# Tuning an antibody against Cas2

The target is the CRISPR-associated endoribonuclease Cas2 from Gammaproteobacteria.

Target sequence: MATWVVAYDISDNRRRLQVHRVLRGFGAPVQKSVFVCPLDGRRKARLAQLLAEQKLEAGDRLDWFLIQSAEAHGPGVQPVALEPVAFVIAE

Starting antibody Fv, numbered sequentially along each chain: VH: QVHLVQSGSELKKPGASVKVSCKASGYTIKDLATKWVRQAPGQGLEWMGWILKKLDIEAYAQGFTGRFVFSLDTSVDTAFLEISSLKTEDTGIYYCATRISLTSRGSRRPPKYTYVWGRGTLVTVSS VL: QSVLTQPPSASGTPGQSVNISCSGSSSNIGANNVYWYQQLPGTAPKLLIYRNDDRSSGVPDRFSGSKSDTSASLAISGLRSEDEADYYCATWDDDLTDNLFGGGTKLTVL

Folding the sequences together gives this model.
Amino acid sequence: MATWVVAYDISDNRRRLQVHRVLRGFGAPVQKSVFVCPLDGRRKARLAQLLAEQKLEAGDRLDWFLIQSAEAHGPGVQPVALEPVAFVIAE
Amino acid sequence: QVHLVQSGSELKKPGASVKVSCKASGYTIKDLATKWVRQAPGQGLEWMGWILKKLDIEAYAQGFTGRFVFSLDTSVDTAFLEISSLKTEDTGIYYCATRISLTSRGSRRPPKYTYVWGRGTLVTVSS
Amino acid sequence: QSVLTQPPSASGTPGQSVNISCSGSSSNIGANNVYWYQQLPGTAPKLLIYRNDDRSSGVPDRFSGSKSDTSASLAISGLRSEDEADYYCATWDDDLTDNLFGGGTKLTVL
Repeated sequence: MATWVVAYDISDNRRRLQVHRVLRGFGAPVQKSVFVCPLDGRRKARLAQLLAEQKLEAGDRLDWFLIQSAEAHGPGVQPVALEPVAFVIAE
Repeated sequence: QVHLVQSGSELKKPGASVKVSCKASGYTIKDLATKWVRQAPGQGLEWMGWILKKLDIEAYAQGFTGRFVFSLDTSVDTAFLEISSLKTEDTGIYYCATRISLTSRGSRRPPKYTYVWGRGTLVTVSS
Repeated sequence: QSVLTQPPSASGTPGQSVNISCSGSSSNIGANNVYWYQQLPGTAPKLLIYRNDDRSSGVPDRFSGSKSDTSASLAISGLRSEDEADYYCATWDDDLTDNLFGGGTKLTVL
């Protein structure tokens, strides 16, 4: 089990909502167009397959990041649910 | 152009091992999902699974989670399928395949996809 | 028996149209994209249709795919002798957590 961030920049509303819907099956949104996905090997392979099936167009981006921890800052902040997770004290 | 060049036919006895190669030219293998498909003589296609270095993926279909191992050597852009403890029912043609986008970056058209297939490697397991 | 059911054979004459069916379930065709492959005799398979109805590059528009409910269909219009091949549908199954090929349909052009 590893934690991945999937981030996308998709201008078309319909395509963006389709990518969002796929990602909701595998993780939680933490920012606009940013998901934190706890994935084992099988789930990672399935998510990759589903995202590859999307009809993205020129100018669209979708990127994967393997992460160790995450921190959240700002008004109305909700914690990022990673285990184990360390929050920065001073911001 | 992308080509997948597979290694030559193999004749093996039960209990032996075989390693089939699939060399990519025109692309770096680490960026390609390499898919494997088996076809027994006179039979249909069987999905074996796939490997992608970029995301550290090795996915095996049911029935292929034991004696079958996918691997990559990115220094020579070659994917491998290794089958250990060969059985007569492993006899068949083994294909590698990948999907490529034919639409250049920056194009306003939706991407067009095609699969590029190797010509297959016949593995015969006979006592 | 294959989870995705195709007729074992189909036939037509040059210039006619033919449909090749692929019957599945709510966990596979009903929920997931369908692909179609052509395998000419003695050759590797070739992807014809991806994402239910999108043609792969270089595939003539006389090949078309569709799906409804838990079934998919490959339509071939204006049959030619070079269309004589085996045709396979393929999709993911949510319950089996696996990719599936149909059993294949041998198309003969008479």

All structures and binding effects here are computed rather than measured, so they may not hold in reality.

## Design 1

Q: What does L:T97D do in CDR-L3? (H: and L: mark the heavy and light chains; target residues have no prefix.)

A: Predicted affinity increases, making this the reference for later comparisons. Threonine only grazes Arg42, whereas the negative aspartate forms a salt bridge and a backbone hydrogen bond with it. H:Tyr60 also gains a backbone hydrogen bond to Arg42. Together these seem to outweigh the lost packing of H:Leu55 against Trp4.

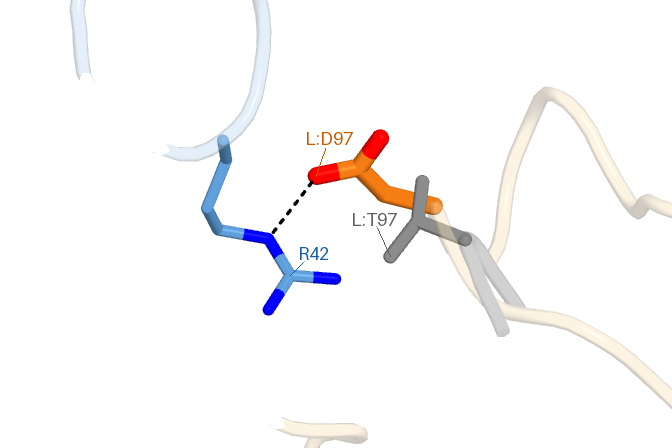
L:T97D beside Arg42, with the old side chain in gray, the new one in orange and the target in blue. Each close-up shows one of several predicted models, with close polar atoms joined by dashes; only those that persist from model to model count as bonds in the text.

## Design 2

Q: What about framework mutation L:Y50F with L:N99I in CDR-L3?

A: The pair is far less likely to bind, by the model. In the reference, L:Tyr50 rests against Lys55 and L:Asn99 brushes Gln49. Both mutations remove polar groups near polar partners, but without a reliable pose, neither can be singled out.

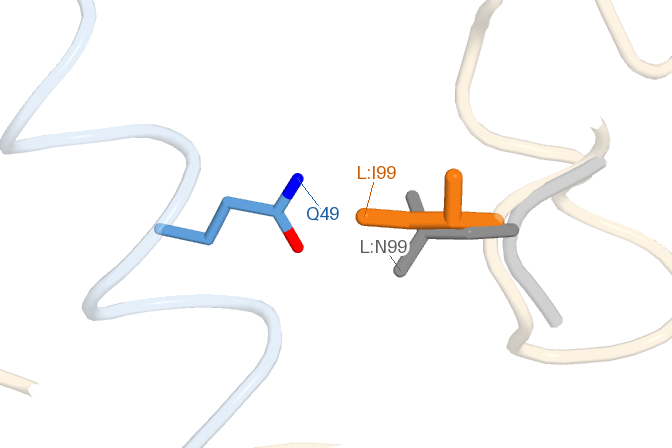
L:N99I near Gln49, overlaid on the reference pose.

## Design 3

Q: How does H:I57Y fare in CDR-H2?

A: Predicted affinity decreases sharply. H:Ile57 packs against Lys44 and Ala45 on a target helix, while the tyrosine variant cannot be placed with confidence. The ring may be too bulky for this spot.

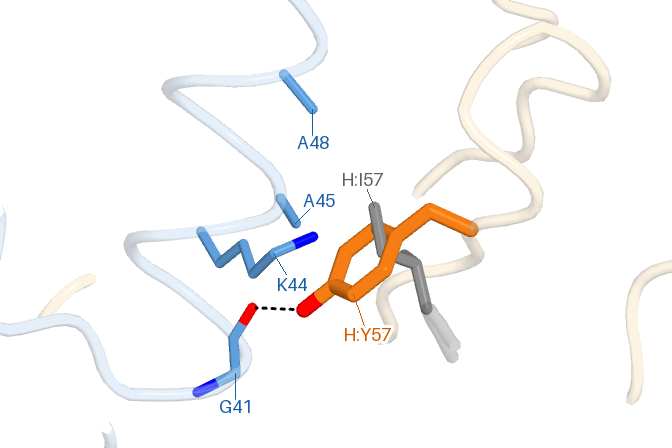
H:I57Y with Gly41, Lys44, Ala45 and Ala48.

## Design 4

Q: What happens when H:R108P in CDR-H3 accompanies the reversion L:D97T?

A: Binding becomes much less likely in the model. H:Arg108 has no stable contact, and proline only skims Ala58. Restoring threonine removes the salt bridge and backbone hydrogen bond to Arg42. Given design 1, that loss probably matters, though proline may also constrain its loop.

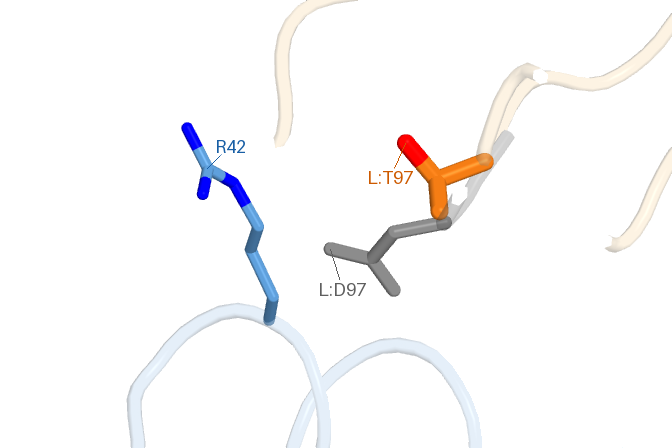
L:D97T beside Arg42.

## Design 5

Q: What does H:R99Y do in CDR-H3?

A: Predicted affinity decreases. Arginine packs against Ala52 and hydrogen-bonds to its backbone, while tyrosine hardly reaches it. Elsewhere, H:Tyr113 gains packing on Lys55 and H:Pro110 loses it on Glu57. The rigid ring seems a poor substitute for a long, flexible hydrogen-bond donor.

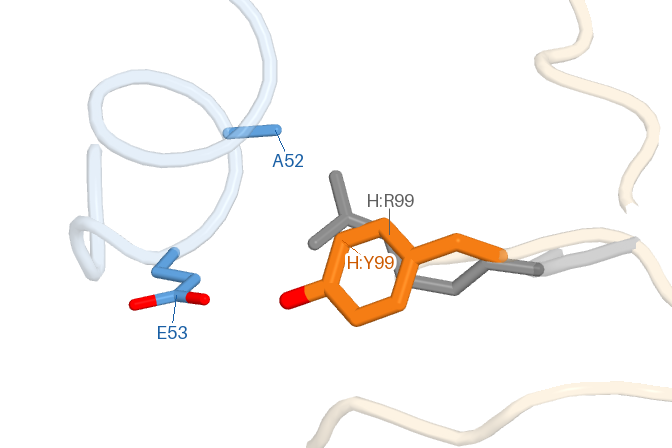
H:R99Y with Ala52 and Glu53.

## Design 6

Q: What is the effect of L:N32G in CDR-L1?

A: The model finds it less likely to bind. The asparagine hydrogen-bonds to Arg46. Glycine has no side chain and keeps no lasting contact, which plausibly explains the decline.

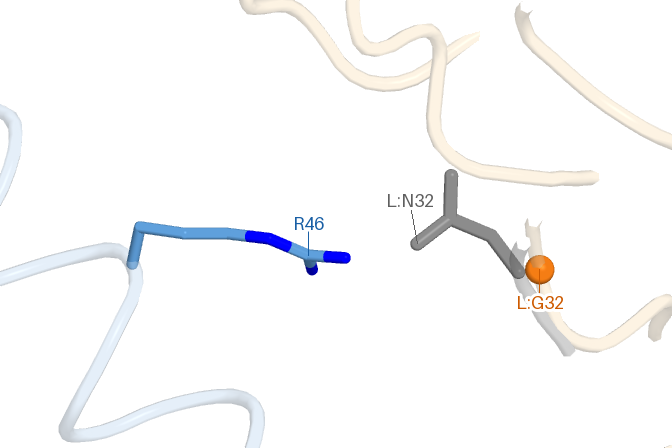
L:N32G beside Arg46.

## Design 7

Q: How do L:Y35L in CDR-L1 and L:D98E in CDR-L3 fare together?

A: Predicted affinity falls steeply, and no dependable pose emerges. Leucine cannot make the hydrogen bond that L:Tyr35 offers Glu53, and glutamate lengthens a side chain at the edge of Arg42. This pair alone cannot separate the two effects.

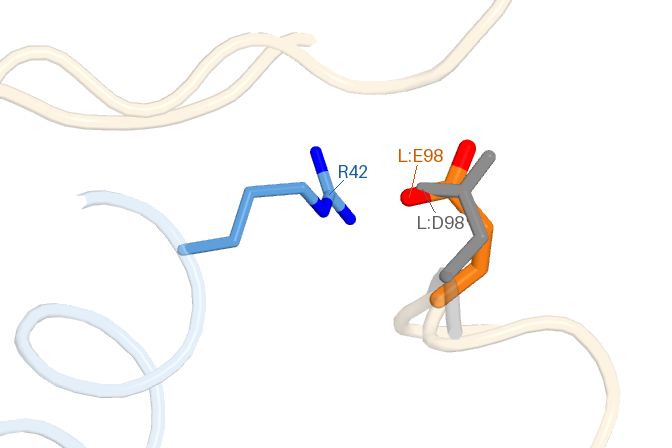
L:D98E beside Arg42.

## Design 8

Q: What about L:D54E in CDR-L2?

A: Predicted affinity is about unchanged, and the reference stays. Both acids form a salt bridge with Lys55, suggesting that this pairing tolerates an extra methylene group.

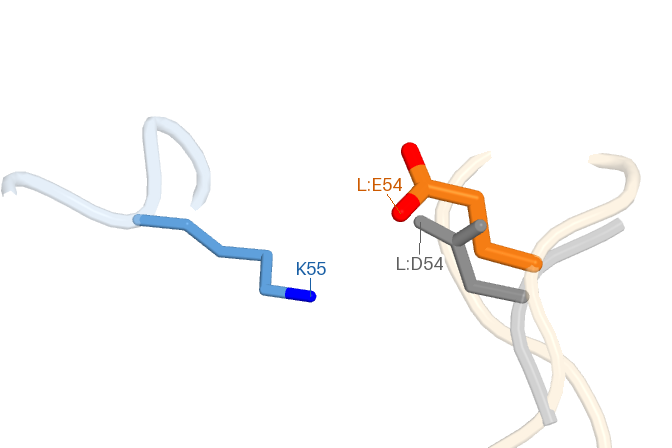
L:D54E beside Lys55.

## Design 9

Q: Back in CDR-L1, what does L:N32T do?

A: It lowers predicted affinity. The hydrogen bond to Arg46 gives way to a glancing contact, and H:Pro110 stops packing on Glu57. With both glycine and threonine falling short, the position appears to need the reach of asparagine's amide.

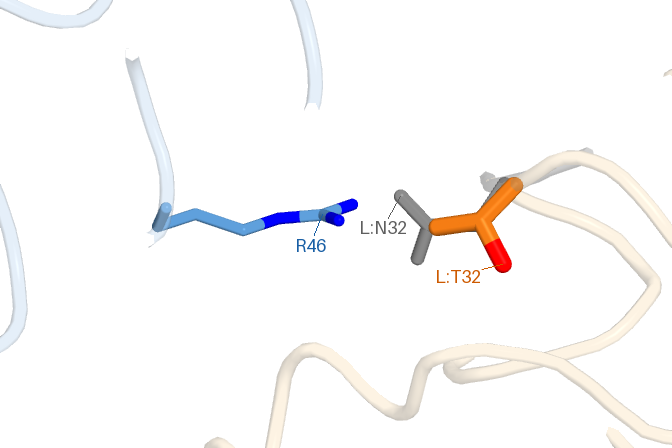
L:N32T beside Arg46.

## Design 10

Q: What comes of pairing L:R51K in CDR-L2 with L:W92K in CDR-L3?

A: By the model, this design is far less likely to bind, and its pose is uncertain. In the reference, L:Arg51 hydrogen-bonds to the Glu53 backbone and packs against Lys55 despite their like charges, while L:Trp92 lies against Arg46. Replacing that ring with a positive charge could repel Arg46, although either mutation may contribute.

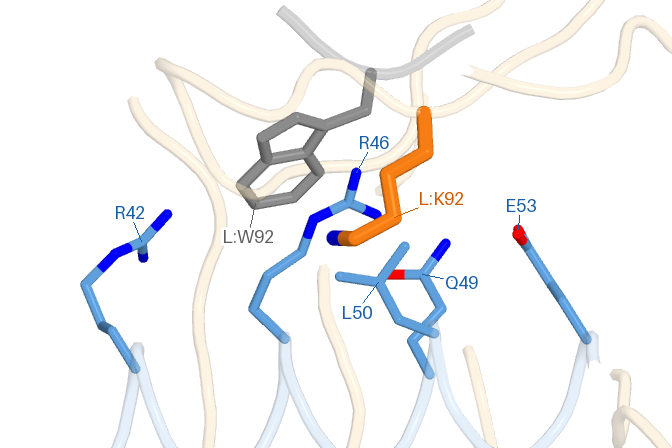
L:W92K overlaid on the reference pose, with target residues including Arg42, Arg46 and Gln49.

## Design 11

Q: And H:R108K in CDR-H3 with L:W92F in CDR-L3?

A: Predicted affinity increases, and both mutations enter the reference. Phenylalanine preserves the packing on Arg46, consistent with the way aromatic rings suit arginine's flat, charged end. H:Lys108 lightly touches Glu57, where arginine had no steady partner. H:Pro111 gains packing on Lys55 as H:Pro110 loses it on Glu57. These small shifts do not reveal which mutation helps.

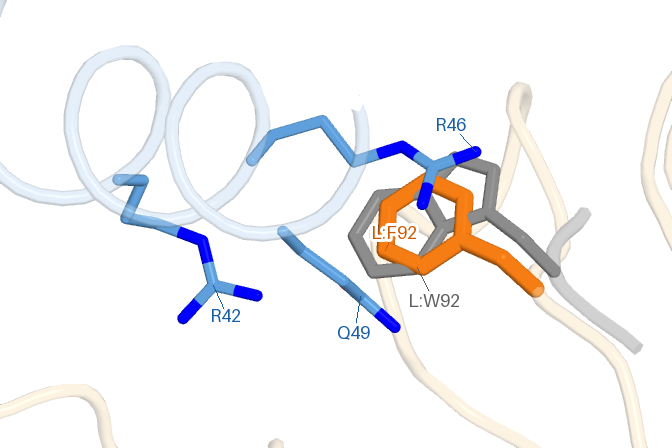
L:W92F with Arg42, Arg46 and Gln49.

## Design 12

Q: At the same positions, what do H:K108Y and L:F92E do?

A: They bring a large decrease in predicted affinity, with no trustworthy pose. Glutamate might seem a natural partner for Arg46, but it removes the ring packed there. That loss may be responsible, or tyrosine may fit poorly where H:Lys108 approaches Glu57.

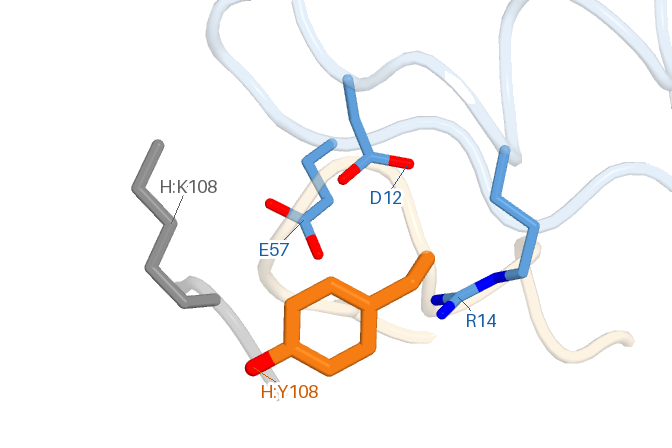
H:K108Y overlaid on the reference pose, with Asp12, Arg14 and Glu57.

## Design 13

Q: How does H:G106F fare in CDR-H3?

A: The model rates it about as likely to bind, and it is not kept. Glycine grazes Ala58, and phenylalanine finds no stable partner, so the added bulk apparently goes unused.

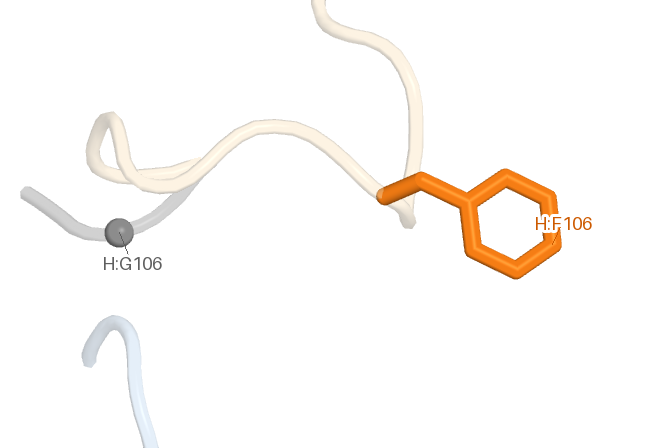
H:G106F, with the reference binder overlaid on the new pose.

## Design 14

Q: What follows from H:R99V in CDR-H3?

A: Predicted affinity decreases. Valine loses both the packing and the hydrogen bond at Ala52. H:Ile57 gains packing on Lys44, while H:Pro111 loses it on Lys55. As with tyrosine, the missing grip on Ala52 is the likely cost.

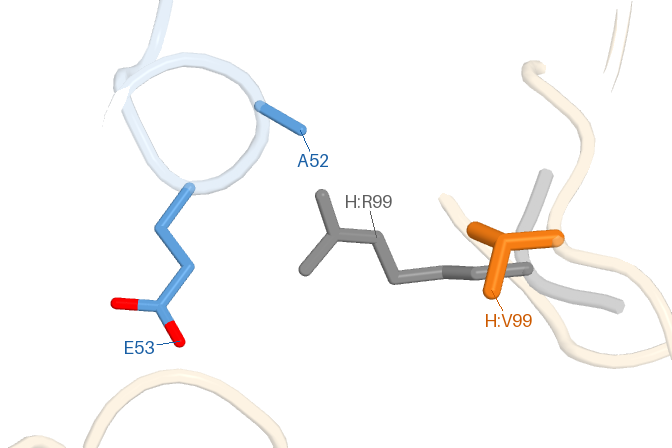
H:R99V with Ala52 and Glu53.

## Design 15

Q: What does H:W50Y do in CDR-H2?

A: The design is less likely to bind, by the model. Tyrosine packs on Ala45 as tryptophan does and even adds a hydrogen bond to its backbone, so the contacts do not explain the decline.

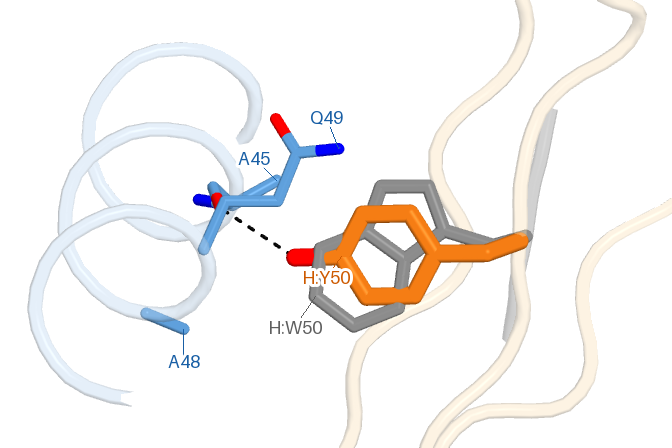
H:W50Y with Ala45, Ala48 and Gln49.

## Design 16

Q: What about L:N33K in CDR-L1?

A: Predicted affinity holds roughly level, leaving the reference in place. A hydrogen bond to Glu53 becomes a packing contact, and H:Arg99 loses its packing on Ala52. Placing a positive charge near this glutamate brings no evident benefit.

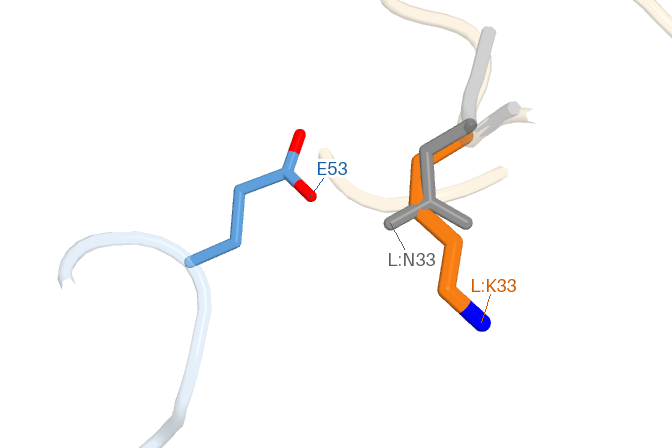
L:N33K beside Glu53.

## Design 17

Q: What does L:Y35L do on its own?

A: There is little change in predicted affinity, and the reference keeps its tyrosine. Leucine gives up the hydrogen bond to Glu53, which therefore seems dispensable. This points to L:D98E, or the combination, as the problem in design 7, though the reference has since changed.

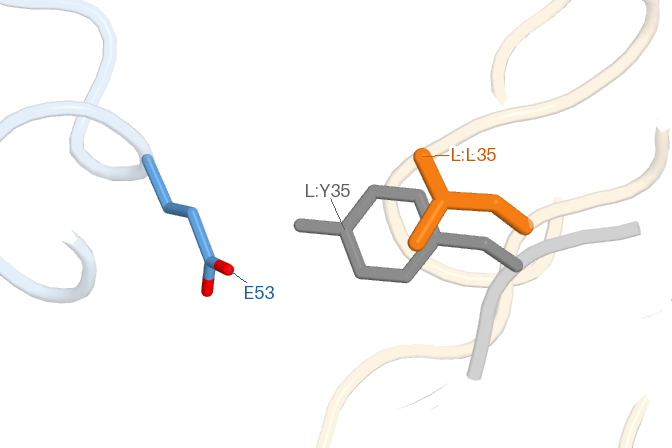
L:Y35L beside Glu53.

## Design 18

Q: How does H:P111L fare in CDR-H3?

A: It is more likely to bind, by the model, and becomes the reference. Proline packs on Lys55, whereas leucine lies along Leu56, Glu57 and Ala58 and makes a backbone-to-backbone hydrogen bond with Leu56. H:Ile57 also gains packing on Lys44. Replacing proline frees the backbone and restores its NH group, which may help the two loops pair.

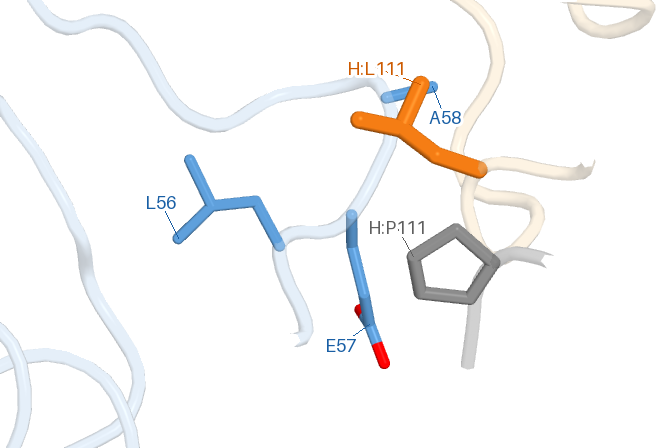
H:P111L with Leu56, Glu57 and Ala58, the previous binder overlaid on the new pose.

## The final design

Design 18 is the best overall, carrying L:T97D, L:W92F, H:R108K and H:P111L. Its predicted affinity is far above that of the starting antibody, with moderate confidence in the modelled interface.

Final sequence: VH: QVHLVQSGSELKKPGASVKVSCKASGYTIKDLATKWVRQAPGQGLEWMGWILKKLDIEAYAQGFTGRFVFSLDTSVDTAFLEISSLKTEDTGIYYCATRISLTSRGSKRPLKYTYVWGRGTLVTVSS VL: QSVLTQPPSASGTPGQSVNISCSGSSSNIGANNVYWYQQLPGTAPKLLIYRNDDRSSGVPDRFSGSKSDTSASLAISGLRSEDEADYYCATFDDDLDDNLFGGGTKLTVL

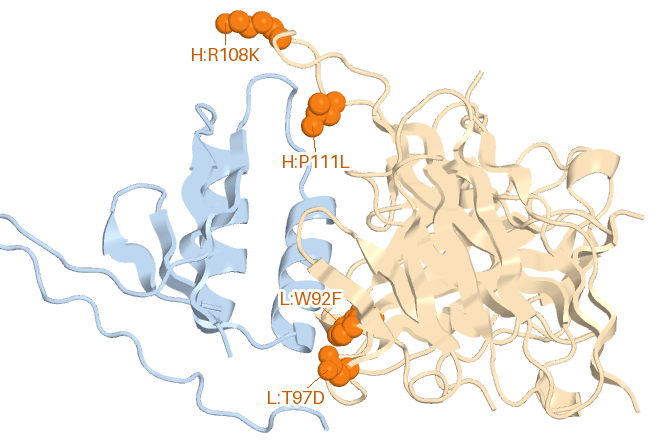
The final complex, with Cas2 in pale blue, the antibody in pale orange and the mutated side chains as orange spheres.

## What Cas2 wants from a binder

Along the target helix, the predictions favor an acid at L:97 for Arg42, asparagine at L:32 for Arg46, and arginine at H:99 to reach the Ala52 backbone. They prefer H:Trp50 and H:Ile57 around Ala45, and probably an aromatic ring at L:92 against Arg46. In the loop that follows, they favor leucine over proline at H:111, alongside Leu56 to Ala58, and accept either acid at L:54 opposite Lys55.

The predictions argue against shortening L:Asn32, replacing H:Arg99 with tyrosine or valine, or putting tyrosine at H:50 or H:57. Paired mutations also suggest caution with a charge at L:92, and with changes to L:Tyr50, L:Arg51, L:Asp98 or L:Asn99, although their individual effects are unresolved. L:33, L:35 and H:106 tolerate the substitutions tried, with no predicted gain.